The starting design was a 113-residue nanobody set against strands and loops of 40S ribosomal protein S25 from Lotharella.

Target sequence: MVSKKSTRKITNLNTTFSKKISNLSPMIKNDILKEIKLKKVFTSLSISCLLNIKHSIILHIIEKLMFEKHLILIQYSTKEKFYILINPDII

Starting nanobody: QVQLQESGGGLVQAGGSLRLSCAASGNISSINFMGWYRQAPGKEREFVAAIVWDDMTVYADSVKGRFTISRDNAKNTVYLQMNSLKPEDTAVYYCASGNLEYWGQGTQVTVSS

Predicted complex (target, then binder):
Amino acid sequence: MVSKKSTRKITNLNTTFSKKISNLSPMIKNDILKEIKLKKVFTSLSISCLLNIKHSIILHIIEKLMFEKHLILIQYSTKEKFYILINPDII
Amino acid sequence: QVQLQESGGGLVQAGGSLRLSCAASGNISSINFMGWYRQAPGKEREFVAAIVWDDMTVYADSVKGRFTISRDNAKNTVYLQMNSLKPEDTAVYYCASGNLEYWGQGTQVTVSS
Repeated sequence: MVSKKSTRKITNLNTTFSKKISNLSPMIKNDILKEIKLKKVFTSLSISCLLNIKHSIILHIIEKLMFEKHLILIQYSTKEKFYILINPDII
Repeated sequence: QVQLQESGGGLVQAGGSLRLSCAASGNISSINFMGWYRQAPGKEREFVAAIVWDDMTVYADSVKGRFTISRDNAKNTVYLQMNSLKPEDTAVYYCASGNLEYWGQGTQVTVSS
């Protein structure tokens, strides 16, 4: 059985969101990945605010990086969720 | 096929210190992350500290300023220096690596008041 990635591909409810993300400029995507690689430890909001890019776009990129096992999620406290870049081959 | 072996746990008085070690062996060339987690009885496992591929360190708020993680790449070993220990630090401490795919067996740390 294929893992969680097959389940995510099947959902039709994400069609509008996926179309928006698929139209994302390669330049903007590359800027996000460069910032992630530079910071190594970050929150989704910190990247969104720094680059002035919609939070939903940052979350989508993070989801993809998590699926490809480039990031792990760390919870410091009840309110803070941090991601750590563990595989730098993301560009 | 990475094996992790923790050591250094034990019983210590509050305010005391311990140093934990985690030795990695096997196919270690792909290890970009090593970290410490802990689990107290009846609680979920929680993050403690980590060191990543460029020696950057990350700490949980509850241990910041008291614990120090370090690495000896020649020995493929990560250390956790635990100072100013408190009873709430009592837990089994686990070493983890990879994309959290590899875990050691755990070492008990008990801090008595």

All structures and outcomes here were computed rather than measured, and real binding may differ. Numbering is sequential along each chain and follows no antibody scheme.

The binder's CDR1 lay against target Ile72 and Ile86, while CDR2 gathered around target Lys40 and Val41. CDR3 reached target Lys69, Ile72 and Ile86, and framework Phe47 rested on target Ile74. Each step edited the incumbent, the best design so far.

## Step 1: p.Val52Leu

Binder Val52, in CDR2, only grazed target Ile84. The edit p.Val52Leu was predicted to be favorable for binding and was kept. Leucine packed against target Lys40 and Ile84, and binder Phe33 also gained contact with Ile84. The longer side chain probably filled space that valine could not reach.

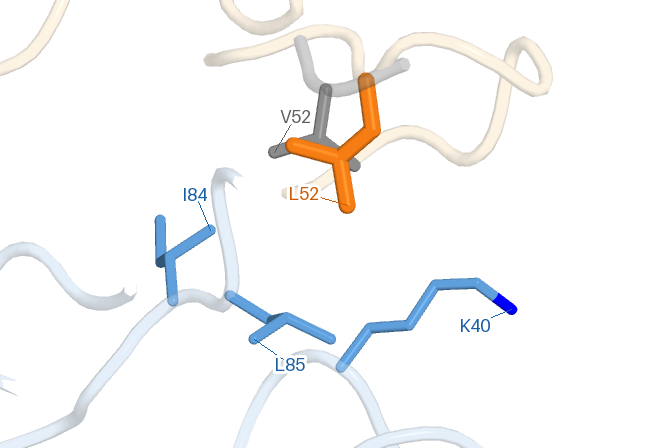
The edit p.Val52Leu, with the old side chain gray, the new one orange, and target Lys40, Ile84 and Leu85 blue. Each close-up shows one of several predicted models, with close polar atoms joined by dashes; the discussion ignores those that don't recur across predictions.

## Step 2: p.Asp54Glu and p.Gly98Ser

Binder Asp54 formed a salt bridge with target Lys40, while Gly98 in CDR3 skimmed target Ile86. Together, p.Asp54Glu and p.Gly98Ser were expected to lower affinity sharply, and were dropped. Neither new residue held a steady contact, and binder Leu52 lost Lys40. Glutamate preserved the charge, so geometry may have mattered, though serine could also have contributed.

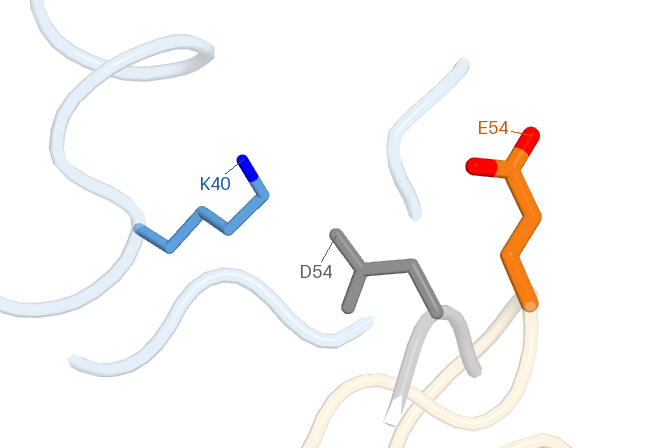
The edit p.Asp54Glu beside target Lys40.

## Step 3: p.Phe33Val and p.Trp53Val

Binder Phe33 touched target Ile72, Ile84 and Ile86, and binder Trp53 touched target Lys40, Leu85, Ile86 and Pro88. The computed verdict on p.Phe33Val with p.Trp53Val was greatly reduced binding, so the incumbent stayed. The variant could not be placed reliably. Two small valines probably left too much hydrophobic surface uncovered.

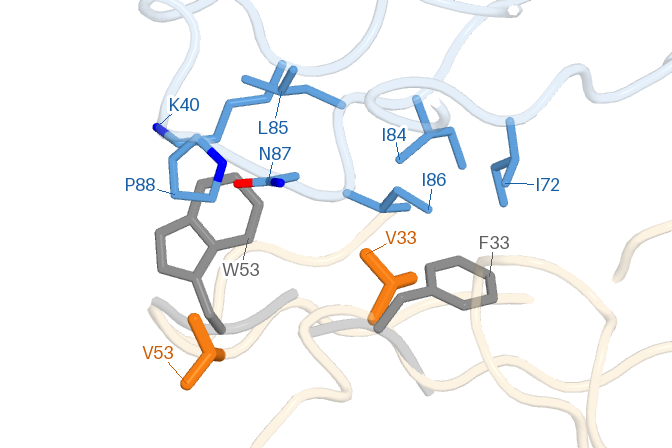
The edits p.Phe33Val and p.Trp53Val, overlaid on the earlier pose near target Lys40, Ile72, Ile86 and Pro88.

## Step 4: p.Met56Phe

Binder Met56, in CDR2, rested on target Lys40 and Val41. The p.Met56Phe variant was modelled as binding more tightly than the incumbent and replaced it. Phenylalanine packed only against Lys40, and binder Asn32 lost its hydrogen bond to the backbone of target Ile86. A rigid ring may have suited lysine's hydrocarbon stem, but the contacts did not explain the gain.

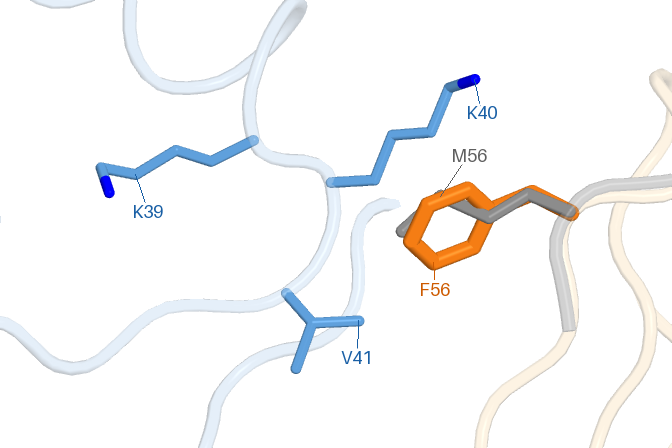
The edit p.Met56Phe with target Lys39, Lys40 and Val41.

## Step 5: p.Trp53Leu and p.Asp54Tyr

Binder Trp53 stretched between target Lys40 and Pro88, while neighboring Asp54 paired with that lysine. With p.Trp53Leu and p.Asp54Tyr, predicted binding ranked far below the incumbent's, and both were discarded. No dependable pose emerged, perhaps because a broad ring and a charge pair disappeared together.

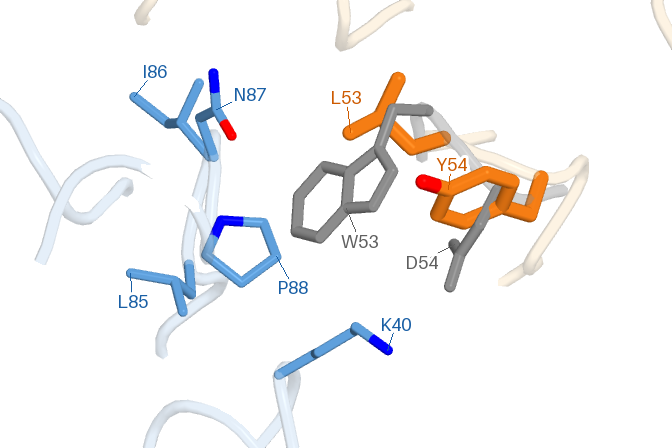
The edits p.Trp53Leu and p.Asp54Tyr with target Lys40, Leu85 and Pro88.

## Step 6: p.Asn32Tyr and p.Leu100Tyr

Binder Asn32, in CDR1, brushed target Ile86, Asn87 and Pro88, and Leu100 in CDR3 lay on target Ile72. The model suggested that p.Asn32Tyr with p.Leu100Tyr left affinity lower than before, so the incumbent stood. Tyr32 packed against Asn87 and Pro88 and hydrogen-bonded to target Asp89, while Tyr100 retained Ile72. These contacts did not account for the decline.

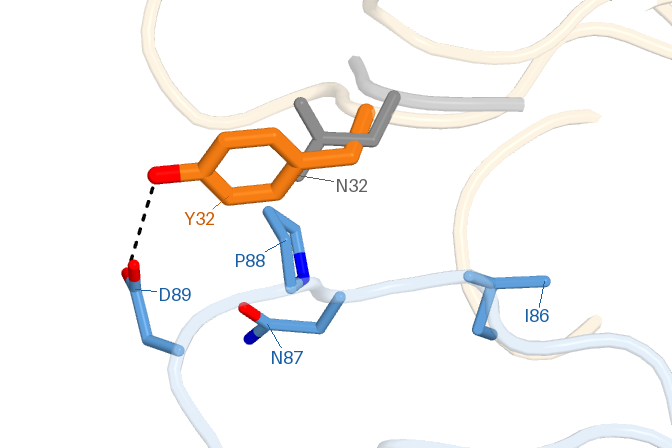
The edit p.Asn32Tyr with target Ile86, Asn87, Pro88 and Asp89.

## Step 7: p.Leu52Val and p.Phe56Arg

Binder Leu52 and Phe56 both leaned on target Lys40, with Leu52 also reaching target Ile84. The pair p.Leu52Val and p.Phe56Arg was predicted to be highly unfavorable for binding and was rejected. Its placement was uncertain. Arginine may have repelled Lys40, compounding the loss of leucine's reach.

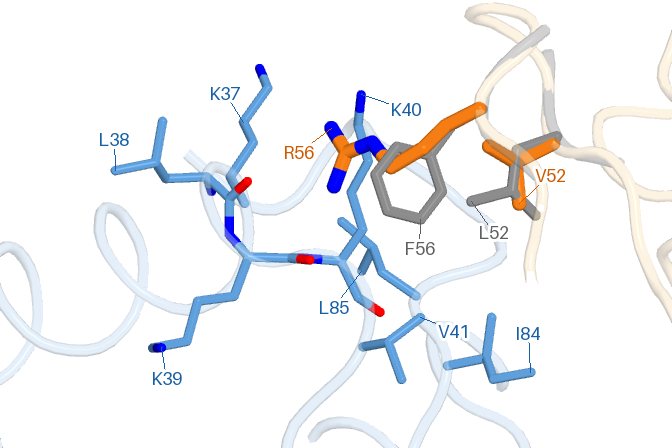
The edits p.Leu52Val and p.Phe56Arg, overlaid on the earlier pose near target Lys39, Lys40, Val41 and Ile84.

## Step 8: p.Asp54Tyr and p.Phe56Pro

Binder Asp54 and Phe56 engaged target Lys40 through charge and packing, respectively. Introducing p.Asp54Tyr and p.Phe56Pro was expected to lower affinity greatly, and neither was kept. No convincing arrangement was found. Tyrosine removed the negative charge, and proline might also have distorted CDR2.

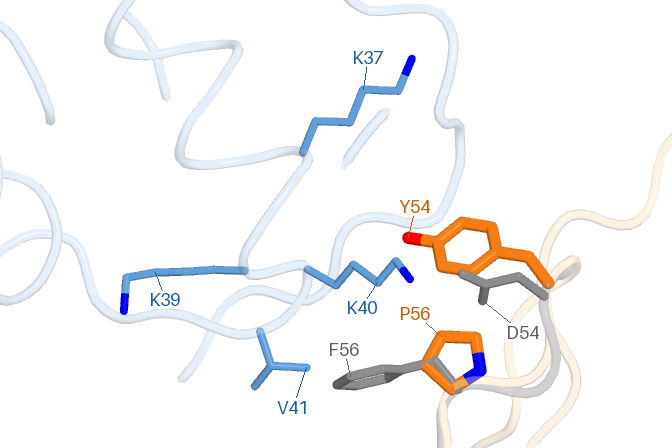
The edits p.Asp54Tyr and p.Phe56Pro, overlaid on the earlier pose near target Lys39, Lys40 and Val41.

## Step 9: p.Phe56Asn

Binder Phe56 lay against target Lys40. The computed verdict on p.Phe56Asn was reduced binding, so phenylalanine stayed. Asparagine scarcely reached the lysine, although binder Val58 gained target Ile84. A small polar amide was probably a poor substitute for the ring's nonpolar surface.

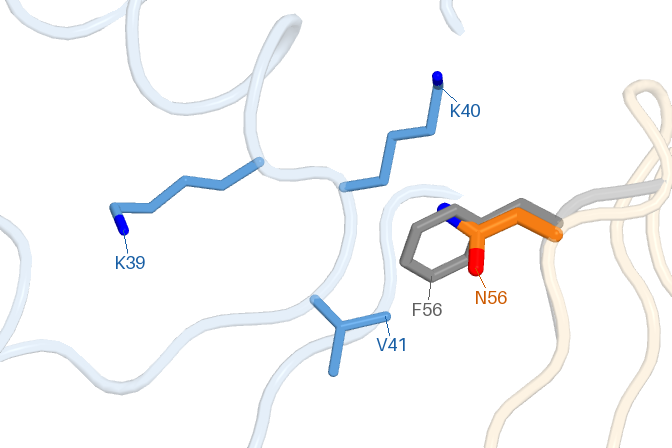
The edit p.Phe56Asn with target Lys39, Lys40 and Val41.

## Step 10: p.Asp54Ser

Binder Asp54 supplied the salt bridge to target Lys40. The p.Asp54Ser variant was modelled as binding far less tightly than the incumbent and was set aside. Serine made only glancing contact with the lysine. Because this edit came alone, it pointed more directly to the value of the charge pair.

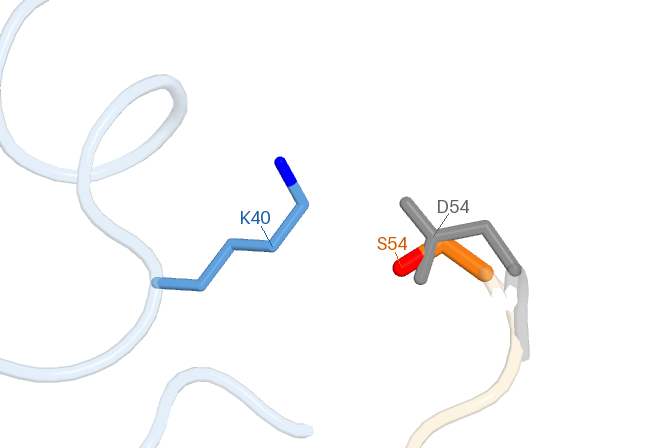
The edit p.Asp54Ser beside target Lys40.

## Step 11: p.Leu52Val and p.Phe56Ile

Binder Leu52 contacted target Lys40 and Ile84, and binder Phe56 shared that lysine. With p.Leu52Val and p.Phe56Ile, predicted binding ranked below the incumbent's, and the pair was dropped. Val52 kept only Ile84, while Ile56 still met Lys40. Hydrogen bonds to the target backbone appeared elsewhere, but binder Asp54 lost its salt bridge, which may have outweighed them.

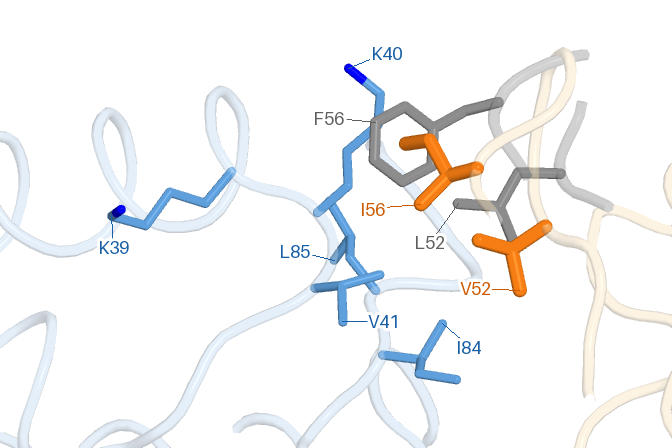
The edits p.Leu52Val and p.Phe56Ile with target Lys40, Val41 and Ile84.

## Step 12: p.Asp54Leu

The incumbent's Asp54 still paired with target Lys40. The model suggested that p.Asp54Leu left affinity lower than before, so aspartate remained. Leucine found no lasting contact, and binder Leu52 slipped off Lys40. Hydrophobic bulk apparently could not replace the charge here.

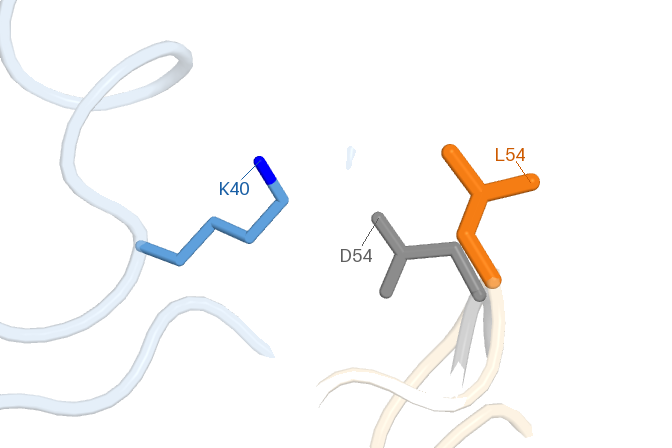
The edit p.Asp54Leu beside target Lys40.

## Step 13: p.Asn32Tyr and p.Tyr59His

Binder Asn32 lightly touched target Ile86, Asn87 and Pro88, while Tyr59 in CDR2 grazed target Tyr76. Together, p.Asn32Tyr and p.Tyr59His were predicted to be favorable for binding, and both were carried forward. Tyr32 settled on Asn87 and Pro88, His59 remained peripheral, and binder Asp61 gained a backbone-to-backbone hydrogen bond with Tyr76. Either edit could have helped, and the contrast with step 6 isolated neither.

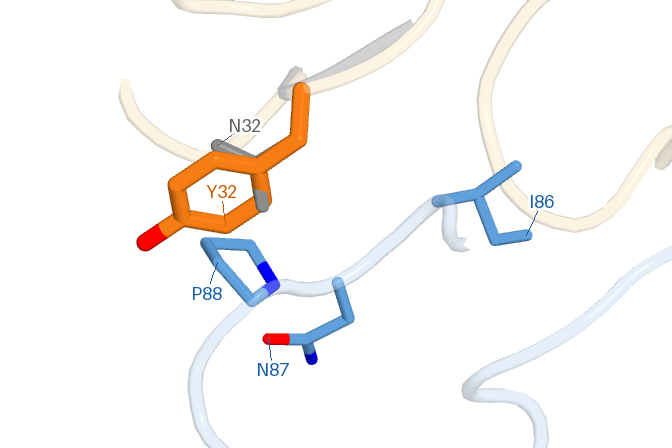
The edit p.Asn32Tyr with target Ile86, Asn87 and Pro88.

## Step 14: p.Val58Thr and p.His59Tyr

In the binder's CDR2, Val58 sat on target Val41 and Ile84, and His59 skimmed target Tyr76. Combining p.Val58Thr with the reversion p.His59Tyr was expected to raise affinity, giving a new incumbent. Thr58 packed against Tyr76 and hydrogen-bonded to it, while Tyr59 stayed marginal. Binder Phe47 gained Tyr76, and binder Phe56 gained Val41. Threonine adds a hydroxyl at roughly valine's size, a plausible explanation, though it was not tested alone.

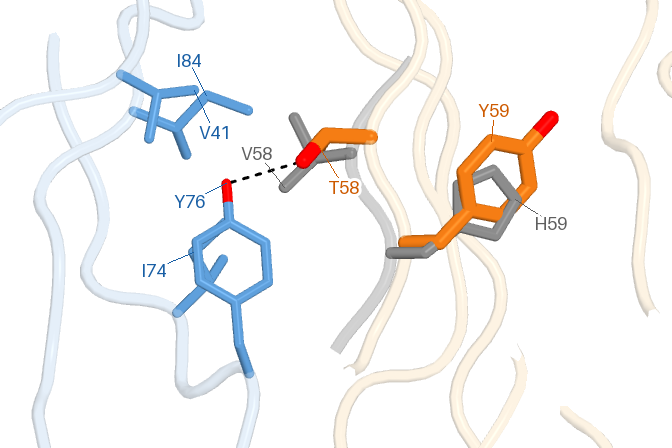
The edits p.Val58Thr and p.His59Tyr with target Val41, Ile74, Tyr76 and Ile84.

## Step 15: p.Phe33Ile and p.Asn99Met

Binder Phe33 covered target Ile72, Ile84 and Ile86, while Asn99 in CDR3 met target Lys69 and Ile86. The computed verdict on p.Phe33Ile with p.Asn99Met was much weaker binding, and both were rejected. The variant had no trustworthy pose. Losing the ring was a possible cause, but methionine's share remained unknown.

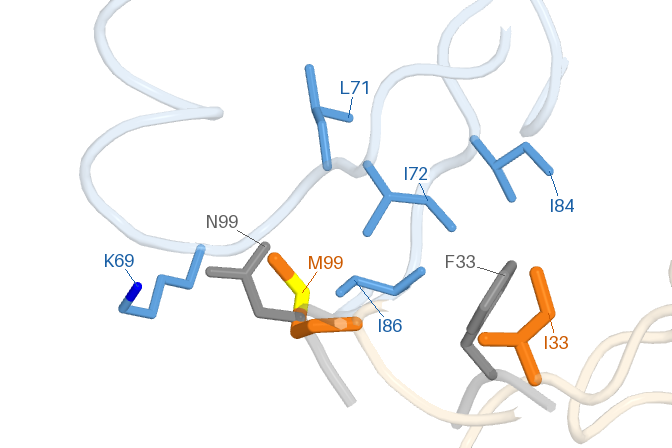
The edits p.Phe33Ile and p.Asn99Met with target Lys69, Ile72, Ile84 and Ile86.

## Step 16: p.Trp53Leu and p.Thr58Ile

Binder Trp53 touched target Lys40, Leu85 and Pro88, and binder Thr58 hydrogen-bonded to target Tyr76. The variant carrying p.Trp53Leu and p.Thr58Ile was modelled as binding far less tightly than the incumbent, which stayed. Leu53 made no stable contact, Ile58 turned to target Val41 and Ile84, and binder Asp61 lost Tyr76. Two parts of the interface probably suffered at once.

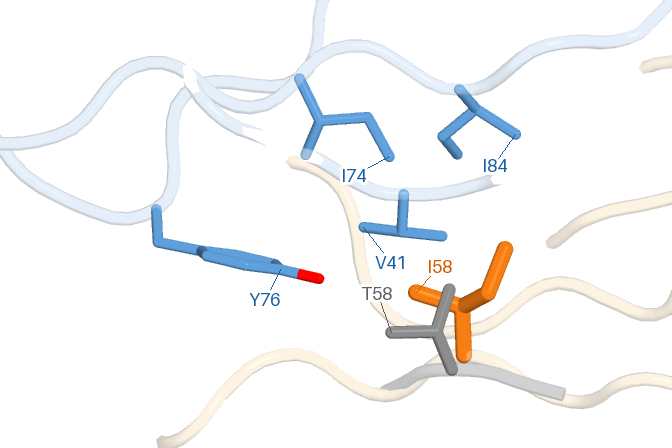
The edit p.Thr58Ile with target Val41, Ile74, Tyr76 and Ile84.

## Step 17: p.Phe33Leu

Binder Phe33 bridged target Ile72, Ile84 and Ile86. With p.Phe33Leu, predicted binding ranked far below the incumbent's, and the edit was discarded. Leucine retained only Ile84, while binder Leu52 lost that residue and binder Trp53 lost target Lys40. Hydrophobicity alone seemed insufficient without the ring's breadth.

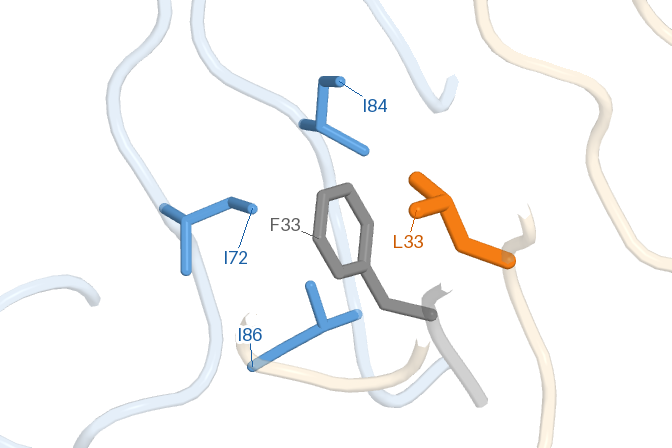
The edit p.Phe33Leu with target Ile72, Ile84 and Ile86.

## What the predictions favored

The best design came from step 14 and carried p.Asn32Tyr, p.Val52Leu, p.Met56Phe and p.Val58Thr. Its predicted binding was far better than the starting design's, and its interface was modelled with confidence.

Final nanobody: QVQLQESGGGLVQAGGSLRLSCAASGNISSIYFMGWYRQAPGKEREFVAAILWDDFTTYADSVKGRFTISRDNAKNTVYLQMNSLKPEDTAVYYCASGNLEYWGQGTQVTVSS

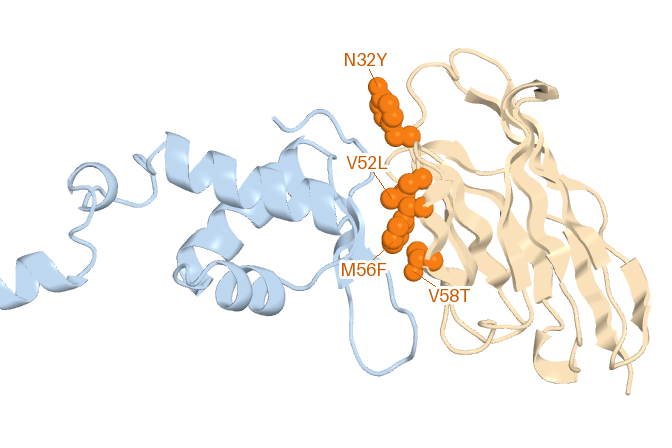
The final complex, with the target pale blue, the binder pale orange, and side chains that differ from the start as orange spheres.

The predictions favored a binder that surrounded target Lys40, with aspartate at position 54 for its charge and Leu52, Trp53 and Phe56 for packing. They also favored the broad ring of binder Phe33 across target Ile72, Ile84 and Ile86. Single edits supported the choices at 33, 52, 54 and 56, whereas the case for Trp53 rested on paired edits. Also from paired edits came support for a small hydrogen-bonding residue, binder Thr58, at target Tyr76, and an aromatic one, binder Tyr32, against target Asn87 and Pro88.

The predictions argued against shrinking the binder's rings at 33 or 53, replacing Asp54, shortening Leu52, or putting a small polar residue at 56, and more tentatively against a positive charge or proline there.